Biochemist: The target is the phage gp6-like head-tail connector protein, with this sequence: MKRTKSMIYKETSKSIDLFLYATSDDDLYRRMITPIIENLRKKAIKGAYDKEKAVDAYYYIATEASKNYNKDFGYSFSVSDRFSAAVDMEEYYREDEVFL

The starting nanobody, numbered sequentially along its chain, is: QVQLVESGGGLVQAGASLRLSCAASGSSISSKNNIMGWYRQAPGKQRELVAAIRNKGERINYADSVKGRFTISRDRAKNMVYLQMNSLKPEDTAVYYCNFLQLESGKPYNSWGQGTQVTVSS

The two are predicted to dock like this:
Amino acid sequence: MKRTKSMIYKETSKSIDLFLYATSDDDLYRRMITPIIENLRKKAIKGAYDKEKAVDAYYYIATEASKNYNKDFGYSFSVSDRFSAAVDMEEYYREDEVFL
Amino acid sequence: QVQLVESGGGLVQAGASLRLSCAASGSSISSKNNIMGWYRQAPGKQRELVAAIRNKGERINYADSVKGRFTISRDRAKNMVYLQMNSLKPEDTAVYYCNFLQLESGKPYNSWGQGTQVTVSS
């Protein structure tokens, strides 16, 4: 993923709301998050975990969640909010007790 | 499973204070990477995140509309989360929901309380 100037981590109530929404969506978990976590686990076992690329993967999930949120509530998250949610998702799943 | 029990809502005059409580049971909030928070929803409006507290790193965040007036805190020994609401305004009138997000065996589980009504009269 090509990084832009708007891709800056800034924790806000909006970025946290998106993070909670994305991680709570059973369909996203099954379809998109599970395959990403398994791929990242394999890379971590081989010593090849790339945090920037992991955040890129979660950014696409945060963007998909933002589209669903917009359908439900009519709100569109900024690039900064989506990027910040992705950083939070990467940390959240990587630091899970069963990740490795 | 985590069950959430909320209390402390009511009817108050503008400028008053209320303290909301949320008791979590069925899992320890001190031993896992979790997030507890308060959302609110007024009639005809979207829900909004009011305050959140993350177990990891003791990180706290507030909506701009409540900064300086509301304080989230927790008691890890009692598995309690609190929202101290000072200088209440009619615009704070809403149903307030406690929320808890935790990973269980790599899968996220999101729990919501039943909600408690806060009404602030002018």
């Amino acid at each position: 993923m090509k990084r832009t100037k708007s891709m800056i981590y800034k924790e806000t109530s909006k970025s946290i709301d998106l993070f909670l929404y994305a991680t709570s969506d059973d369909d996203l978990y099954r379809r998109m998050i599970t395959p990403i976590i398994e791929n990242l686990r394999k890379k971590a076992i081989k010593g090849a975990y790339d945090k920037e690329k992991a955040v890129d993967a979660y950014y696409y999930i945060a963007t998909e969640a933002s589209k669903n949120y917009n359908k439900d509530f009519g709100y569109s998250f900024s690039v900064s909010d989506r990027f910040s949610a992705a950083v939070d998702m990467e940390e959240y799943y990587r630091e899970d007790e069963v990740f490795l | 499973q985590v069950q959430l029990v909320e209390s402390g809502g009511g009817l108050v005059q503008a400028g008053a204070s209320l303290r909301l409580s949320c008791a979590a049971s069925g899992s320890s909030i001190s031993s896992k990477n979790n997030i507890m928070g308060w959302y609110r929803q007024a009639p005809g409006k979207q829900r909004e995140l009011v305050a959140a507290i993350r177990n990891k790193g003791e990180r706290i965040n507030y909506a701009d509309s409540v900064k300086g007036r509301f304080t989230i805190s927790r008691d890890r020994a009692k598995n309690m989360v609190y929202l101290q609401m000072n200088s209440l305004k009619p615009e704070d009138t809403a149903v307030y929901y406690c929320n808890f997000l935790q990973l269980e065996s790599g899968k996220p589980y999101n729990s919501w309380g039943q909600g408690t009504q806060v009404t602030v009269s002018s």

Structural biologist: The structures and binding changes we discuss all come from a computational model, and none is an experimental observation.

Biochemist: The first mutant is G106→W, in the nanobody's CDR3. What does the glycine do, and how does tryptophan compare?

Structural biologist: The glycine's backbone hydrogen-bonds to target Y29 and D96. The mutant is predicted to bind more weakly, so the starting design remains the parent. Tryptophan keeps the Y29 bond and reaches target I37, R41 and V98, but the D96 bond goes, as does the salt bridge between binder K56 and target E95. Making room for the ring may disturb the fit elsewhere.

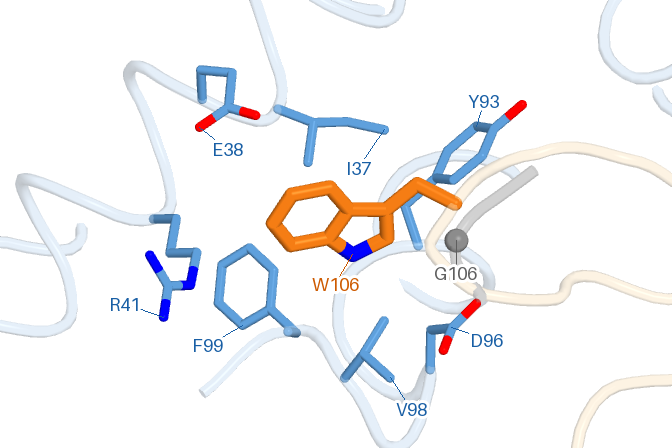
G106→W near target I37, R41, D96 and V98, with the old residue in gray, the new one in orange and target residues in blue. Dashes in these pictures mark polar contacts in a single prediction; the discussion ignores those that don't recur across predictions.

Biochemist: What about I60→T and N61→G together, in CDR2?

Structural biologist: I60 only grazes target E11, while N61 hydrogen-bonds to the target backbone at E11 and S13 and rests against T12 and I16. The pair is favored by the calculation and becomes the parent. Threonine still just brushes E11, and glycine makes only faint contact with E11 and I16. Losing contacts doesn't explain a gain. Glycine might relieve crowding, but neither mutation can be credited separately.

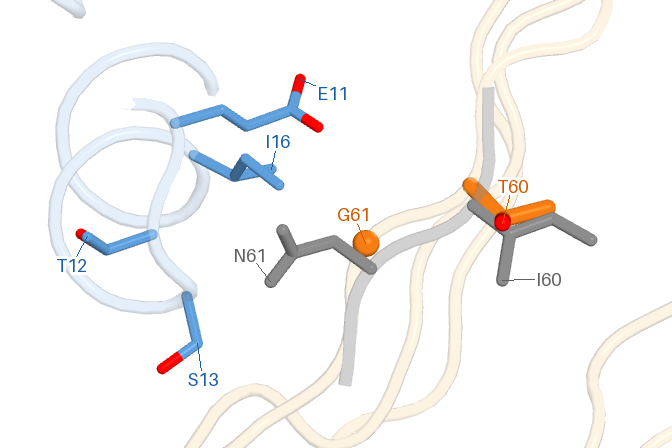
I60→T and N61→G beside target E11, T12, S13 and I16.

Biochemist: Back in CDR3, how does L103→N fare?

Structural biologist: The leucine lies against target Y92, Y93 and D96, with a backbone hydrogen bond to Y92. Asparagine is predicted to diminish binding. It touches and hydrogen-bonds to Y92 but leaves Y93 and D96. A small polar amide probably covers this tyrosine patch less well than leucine does.

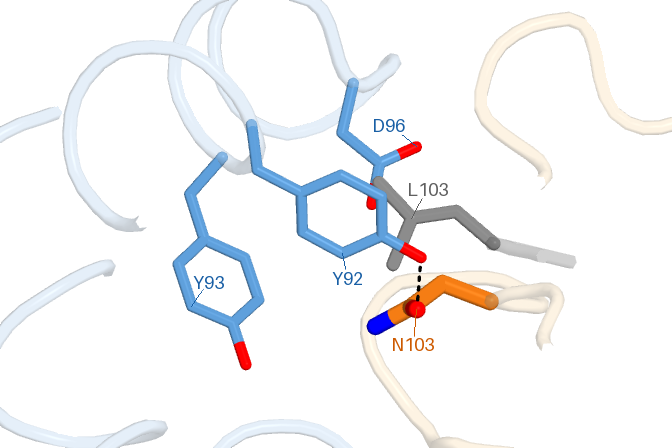
L103→N with target Y92, Y93 and D96.

Biochemist: And K56→T, in CDR2?

Structural biologist: The lysine rests on target E95 and forms a salt bridge with it. This mutant is disfavored by the calculation. Threonine makes no lasting contact with the target, presumably because it has neither the reach nor the positive charge to engage the glutamate.

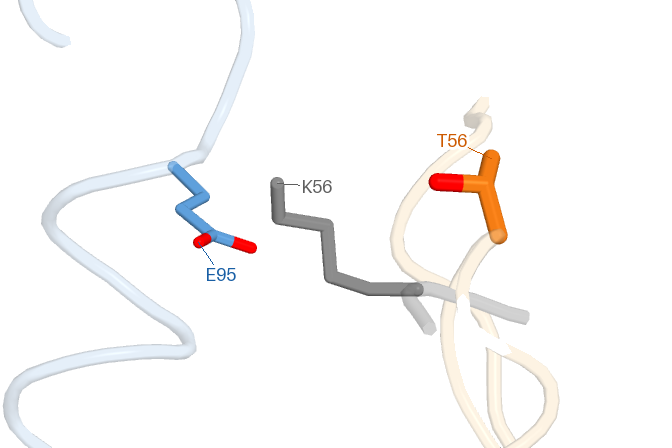
K56→T near target E95.

Biochemist: Q102→N shortens a CDR3 side chain by one methylene. Does that register?

Structural biologist: The glutamine has only glancing contact with target Y92, yet the mutation is predicted to be very damaging. Asparagine sits just as lightly on Y92, so the contacts don't explain it. Glutamine may help shape the loop.

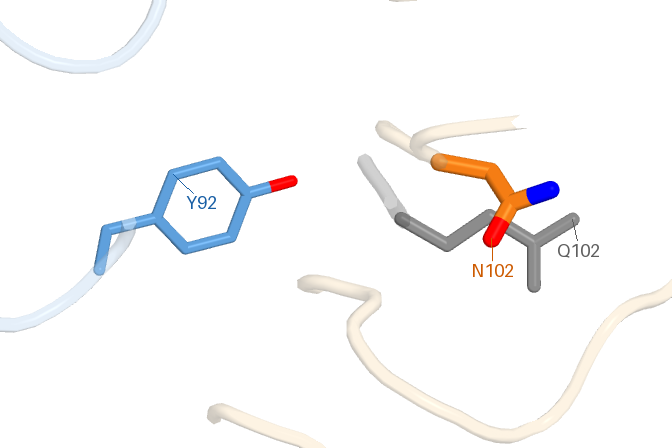
Q102→N beside target Y92.

Biochemist: What happens with G106→Y?

Structural biologist: In the current parent, the glycine's backbone bonds to target Y29 alone. The tyrosine mutant is predicted to bind more weakly. It gives up that bond, lies against target I37, D96, V98 and F99, and hydrogen-bonds to the backbone of V98 and F99. Meanwhile, binder Y39 loses its packing against target D17. As with tryptophan, the added surface seems not to repay the disturbance.

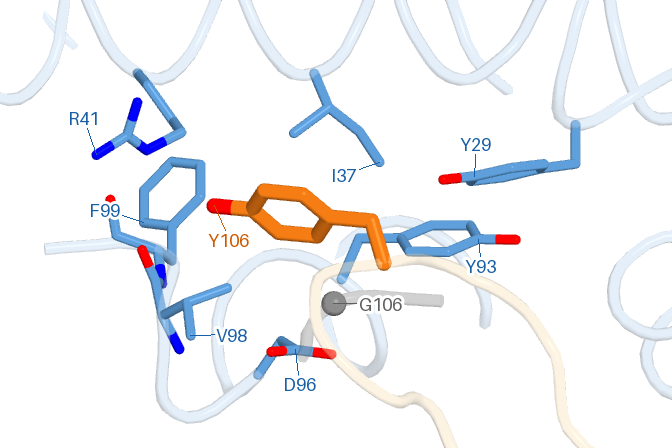
G106→Y among target Y29, I37, D96, V98 and F99.

Biochemist: And an aliphatic side chain there, G106→L?

Structural biologist: Again it replaces the glycine whose backbone holds target Y29, and the calculation strongly disfavors it. Leucine has backbone bonds to Y29 and D96 and contacts target R41, D96, V98 and F99. However, binder Y39, in the framework, loses both its hydrogen bond and its packing with target D17. A side chain here may shift how the whole nanobody sits.

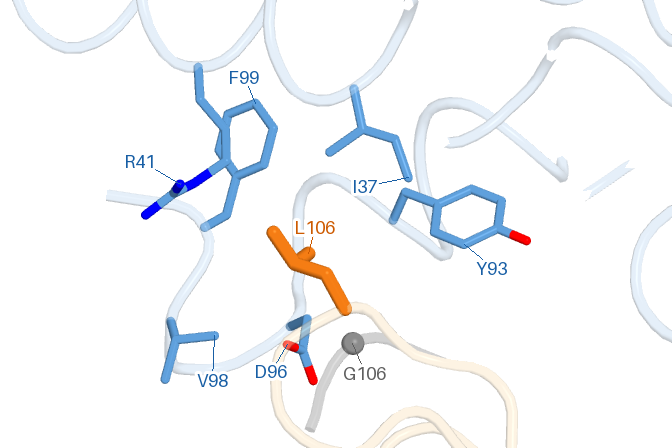
G106→L with target R41, D96, V98 and F99.

Biochemist: How does L103→F do?

Structural biologist: The parent's leucine covers target Y92, Y93 and D96. Phenylalanine is predicted to bind far more weakly. The ring meets target Y29, Y92 and Y93, but the D96 contact and the backbone bond to Y92 disappear, and binder L101 comes away from target L20 and Y92. The larger ring probably displaces its neighbors.

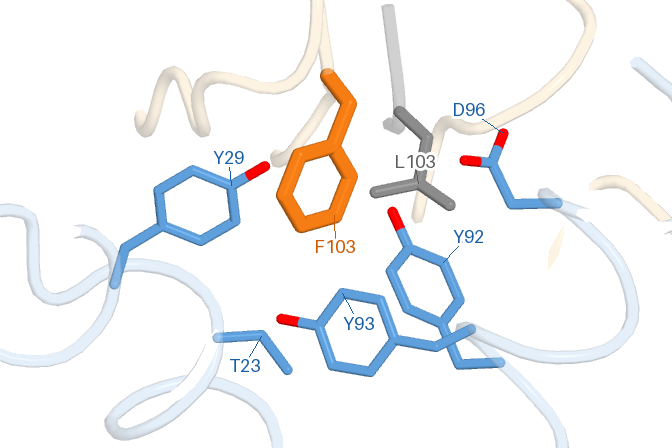
L103→F among target Y29, Y92, Y93 and D96.

Biochemist: Methionine is more flexible. What about L103→M?

Structural biologist: It replaces the same leucine on target Y92, Y93 and D96, and is predicted to diminish binding sharply. Methionine retains the backbone bond to Y92 and touches target Y29, Y92 and Y93, but not D96. Binder L101 loses Y92, and binder K107 loses Y29. Hydrophobicity alone looks insufficient, and leucine's branched shape may be what fits.

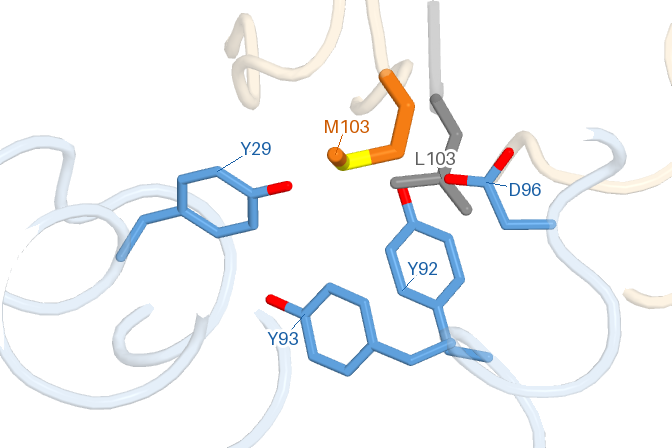
L103→M with target Y29, Y92, Y93 and D96.

Biochemist: In CDR1, what does N33→K do?

Structural biologist: In the parent, the asparagine sits against target Y92 and hydrogen-bonds to its backbone. Lysine is predicted to be highly damaging. It abandons Y92 and touches target D96 without forming a salt bridge. The short amide seems better suited to that backbone than a long, charged chain.

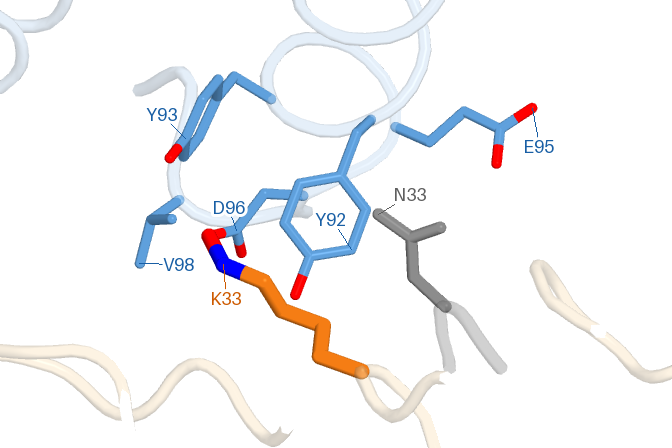
N33→K near target Y92, E95 and D96.

Biochemist: And R59→Y, in CDR2?

Structural biologist: The arginine hydrogen-bonds to target Y9 and forms salt bridges with E11, D88 and E91. Tyrosine is heavily disfavored by the calculation. The model can't place this mutant reliably on the target, so there are no new contacts to describe. A neutral ring presumably cannot replace a positive charge amid those carboxylates.

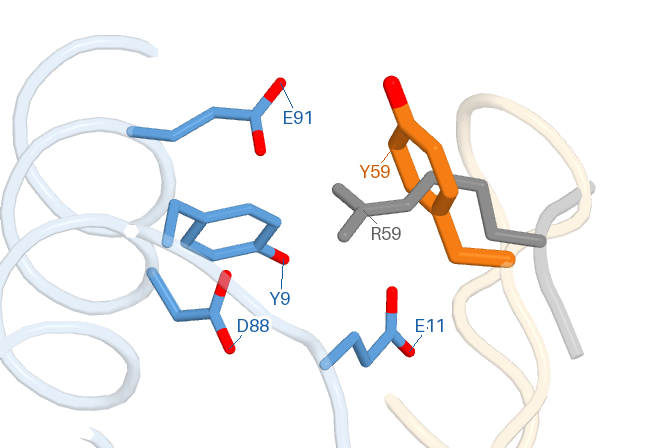
R59→Y with target Y9, E11, D88 and E91.

Biochemist: What does a charge do in CDR3, with G106→K?

Structural biologist: The glycine contributes its backbone bond to target Y29. With lysine, the nanobody is predicted to bind much more weakly. That bond is gone, and lysine only skims target Y29 and V98. Binder Y39, L49 and P108 also lose packing against target D17, S13 and T23, respectively. The loop may need glycine's small size or backbone freedom.

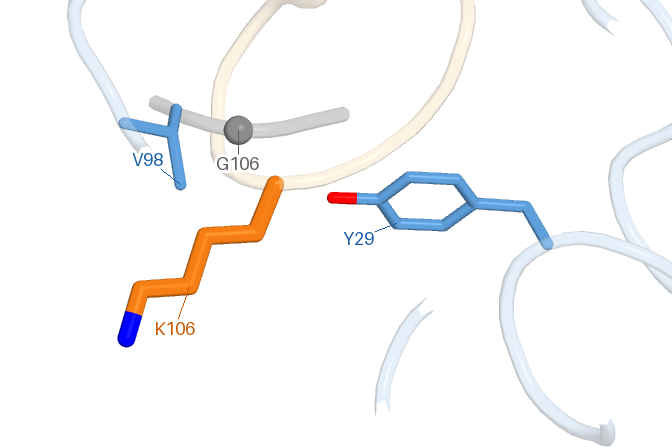
G106→K near target Y29 and V98, with the old binder laid onto the new pose.

Biochemist: How about Q102→L?

Structural biologist: The glutamine, as before, hardly meets target Y92. Leucine is predicted to cut binding substantially. Its own contact is equally faint, while distant binder Y39 lets go of target D17. Since both a shorter amide and a hydrophobe fare badly, I suspect glutamine supports the loop's conformation, though the contacts don't establish that.

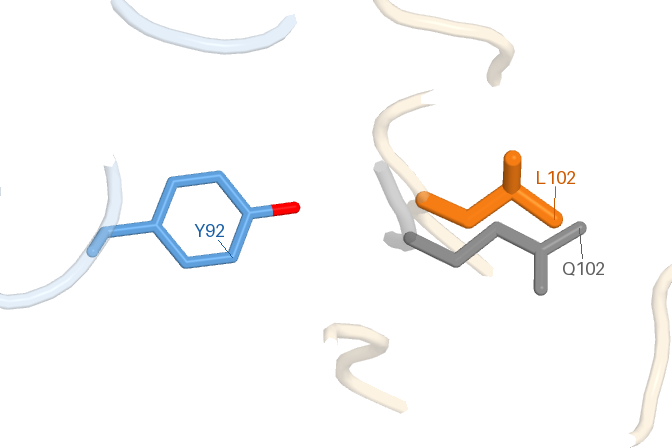
Q102→L beside target Y92.

Biochemist: What if L103→Q is combined with N110→Y, also in CDR3?

Structural biologist: L103 spans target Y92, Y93 and D96, and N110 touches and hydrogen-bonds to target S24. The double mutant is disfavored by the calculation. Glutamine contacts only Y92, and tyrosine stays against S24 without the hydrogen bond. Either loss could matter, and this mutant can't separate them.

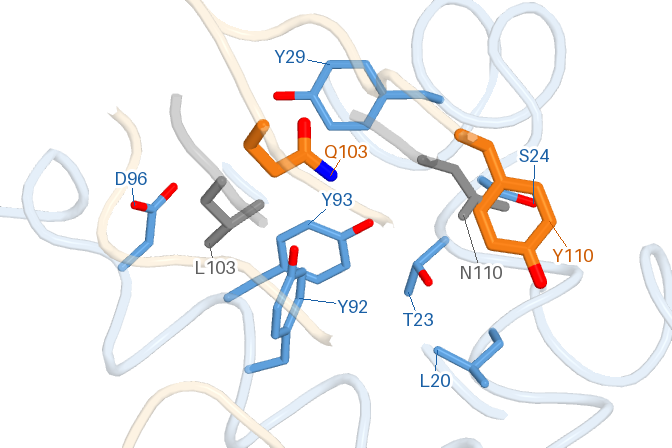
L103→Q and N110→Y with target S24, Y92, Y93 and D96.

Biochemist: And N33→I together with L103→W?

Structural biologist: Both original residues touch and hydrogen-bond to target Y92, and L103 also reaches Y93 and D96. The combination is predicted to be severely damaging, and no trustworthy bound arrangement emerges. Isoleucine lacks the amide and tryptophan may crowd the tyrosines, but I can't apportion the effect.

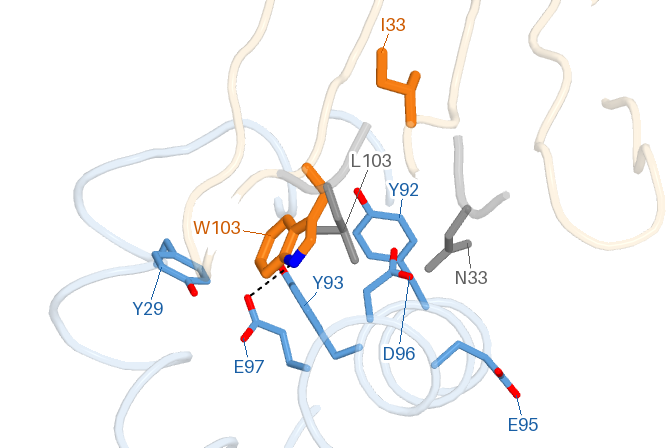
N33→I and L103→W near target Y29, Y92, Y93 and D96.

Biochemist: Valine is fairly small. How does G106→V come out?

Structural biologist: It replaces the glycine bonded through its backbone to target Y29, and is predicted to bind far more weakly. Valine merely brushes Y29, and binder Y39, L49 and L101 lose packing against target D17, S13 and L20, respectively. The aromatic replacements cost less than valine, so bulk alone isn't the explanation. The loop may depend on a backbone shape that glycine adopts most easily.

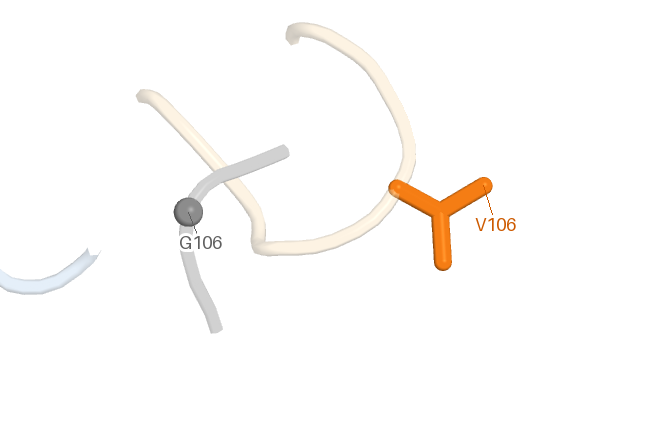
G106→V, with the old binder laid onto the new pose and no target residue close enough to draw.

Biochemist: Elsewhere in CDR3, what about L101→W?

Structural biologist: In the parent, this leucine contacts target L20 and Y92. Tryptophan is predicted to boost binding, and this mutant becomes the parent. The indole keeps those partners, adds target F19 and T23, and hydrogen-bonds to T23. Binder A52 now touches target I16, and binder K56 gains a salt bridge to target E91. The ring probably fills this largely hydrophobic helical surface well enough to outweigh the hydrogen bonds lost from binder N33 and L103 to Y92, and from G106 to Y29.

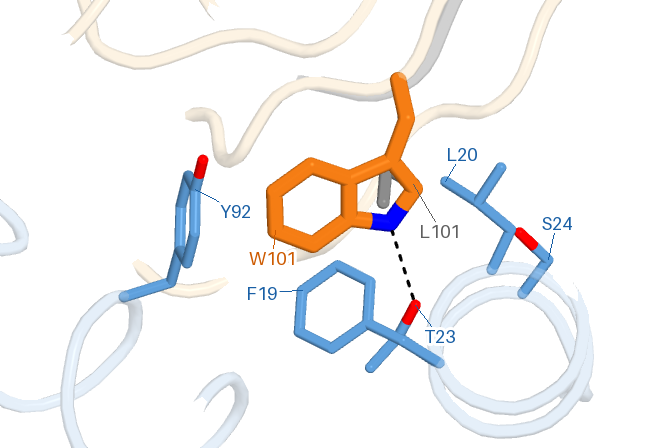
L101→W against target F19, L20, T23 and Y92.

Biochemist: With that tryptophan in place, how does L103→Q do without the N110 mutation?

Structural biologist: The leucine still lies on target Y92, Y93 and D96. The calculation disfavors glutamine by a wide margin. It keeps those partners and even hydrogen-bonds to D96, so the contacts alone don't account for the drop. Burying a polar amide against the tyrosines may cost more than that bond returns.

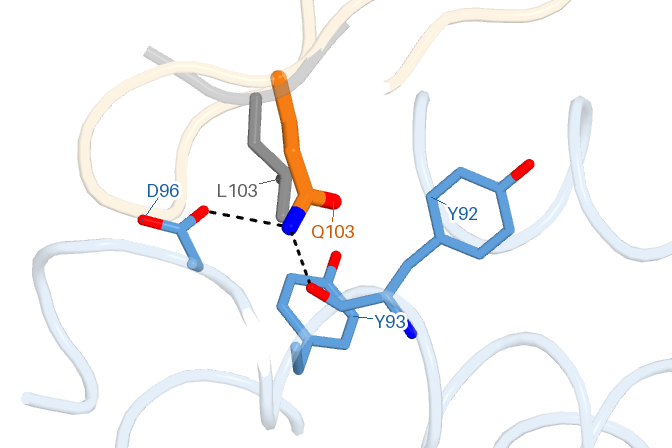
L103→Q with target Y92, Y93 and D96.

Biochemist: And E58→D, in CDR2?

Structural biologist: The glutamate has no persistent contact with the target. The mutation is predicted to be advantageous and is carried forward. Aspartate doesn't engage the target either, but binder Y62 gains a backbone-to-backbone hydrogen bond with target S13, while binder K56 loses its bridge to target E91. Any benefit is probably indirect, perhaps through the shape of CDR2.

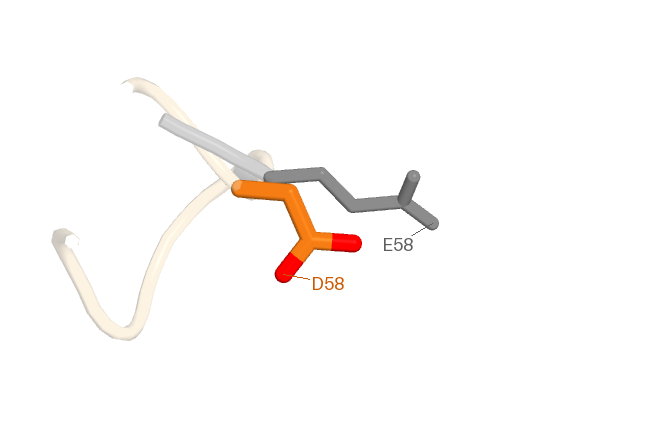
E58→D, with no target residue close enough to draw.

Biochemist: Which design comes out best overall?

Structural biologist: The one carrying E58→D, I60→T, N61→G and L101→W. It is predicted to bind far more tightly than the starting nanobody, with a confidently modelled interface. Its sequence is: QVQLVESGGGLVQAGASLRLSCAASGSSISSKNNIMGWYRQAPGKQRELVAAIRNKGDRTGYADSVKGRFTISRDRAKNMVYLQMNSLKPEDTAVYYCNFWQLESGKPYNSWGQGTQVTVSS

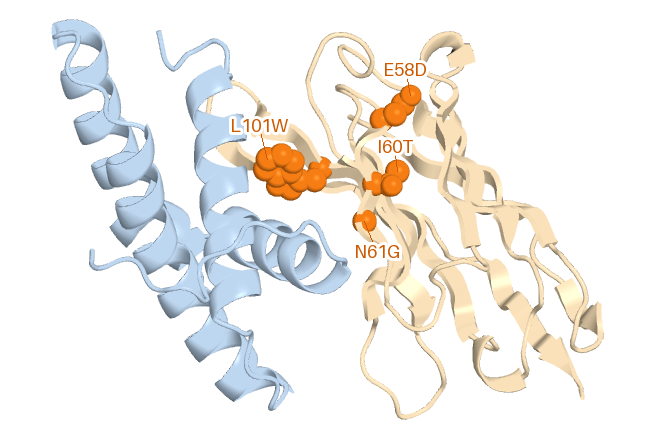
The whole final complex, with the target in pale blue, the binder in pale orange and side chains that differ from the start as orange spheres.

Biochemist: So what does this target want from a binder?

Structural biologist: The predictions favor a large aromatic at binder position 101, where tryptophan covers target F19, L20, T23 and Y92. Beside it, they favor leucine at 103 against Y92, Y93 and D96, and asparagine at 33 against Y92.

They also favor positive charges in CDR2. Binder R59 pairs with target E11, D88 and E91, and binder K56 with target E95, and the neutral replacement tried at each is predicted to diminish binding. Binder R54 joins that acidic patch, while framework Y39, L49 and Q46 hold target D17, I16 and F73, respectively, though none of these is tested by mutation. Away from the main contacts, the calculation prefers aspartate at binder 58, and threonine at 60 with glycine at 61 as a pair.

The predictions argue against adding a side chain at binder 106, replacing the inconspicuous Q102, or trading L103 for something polar, longer or aromatic. Extra local contacts are a poor guide here, because they often come with losses elsewhere in the modelled interface.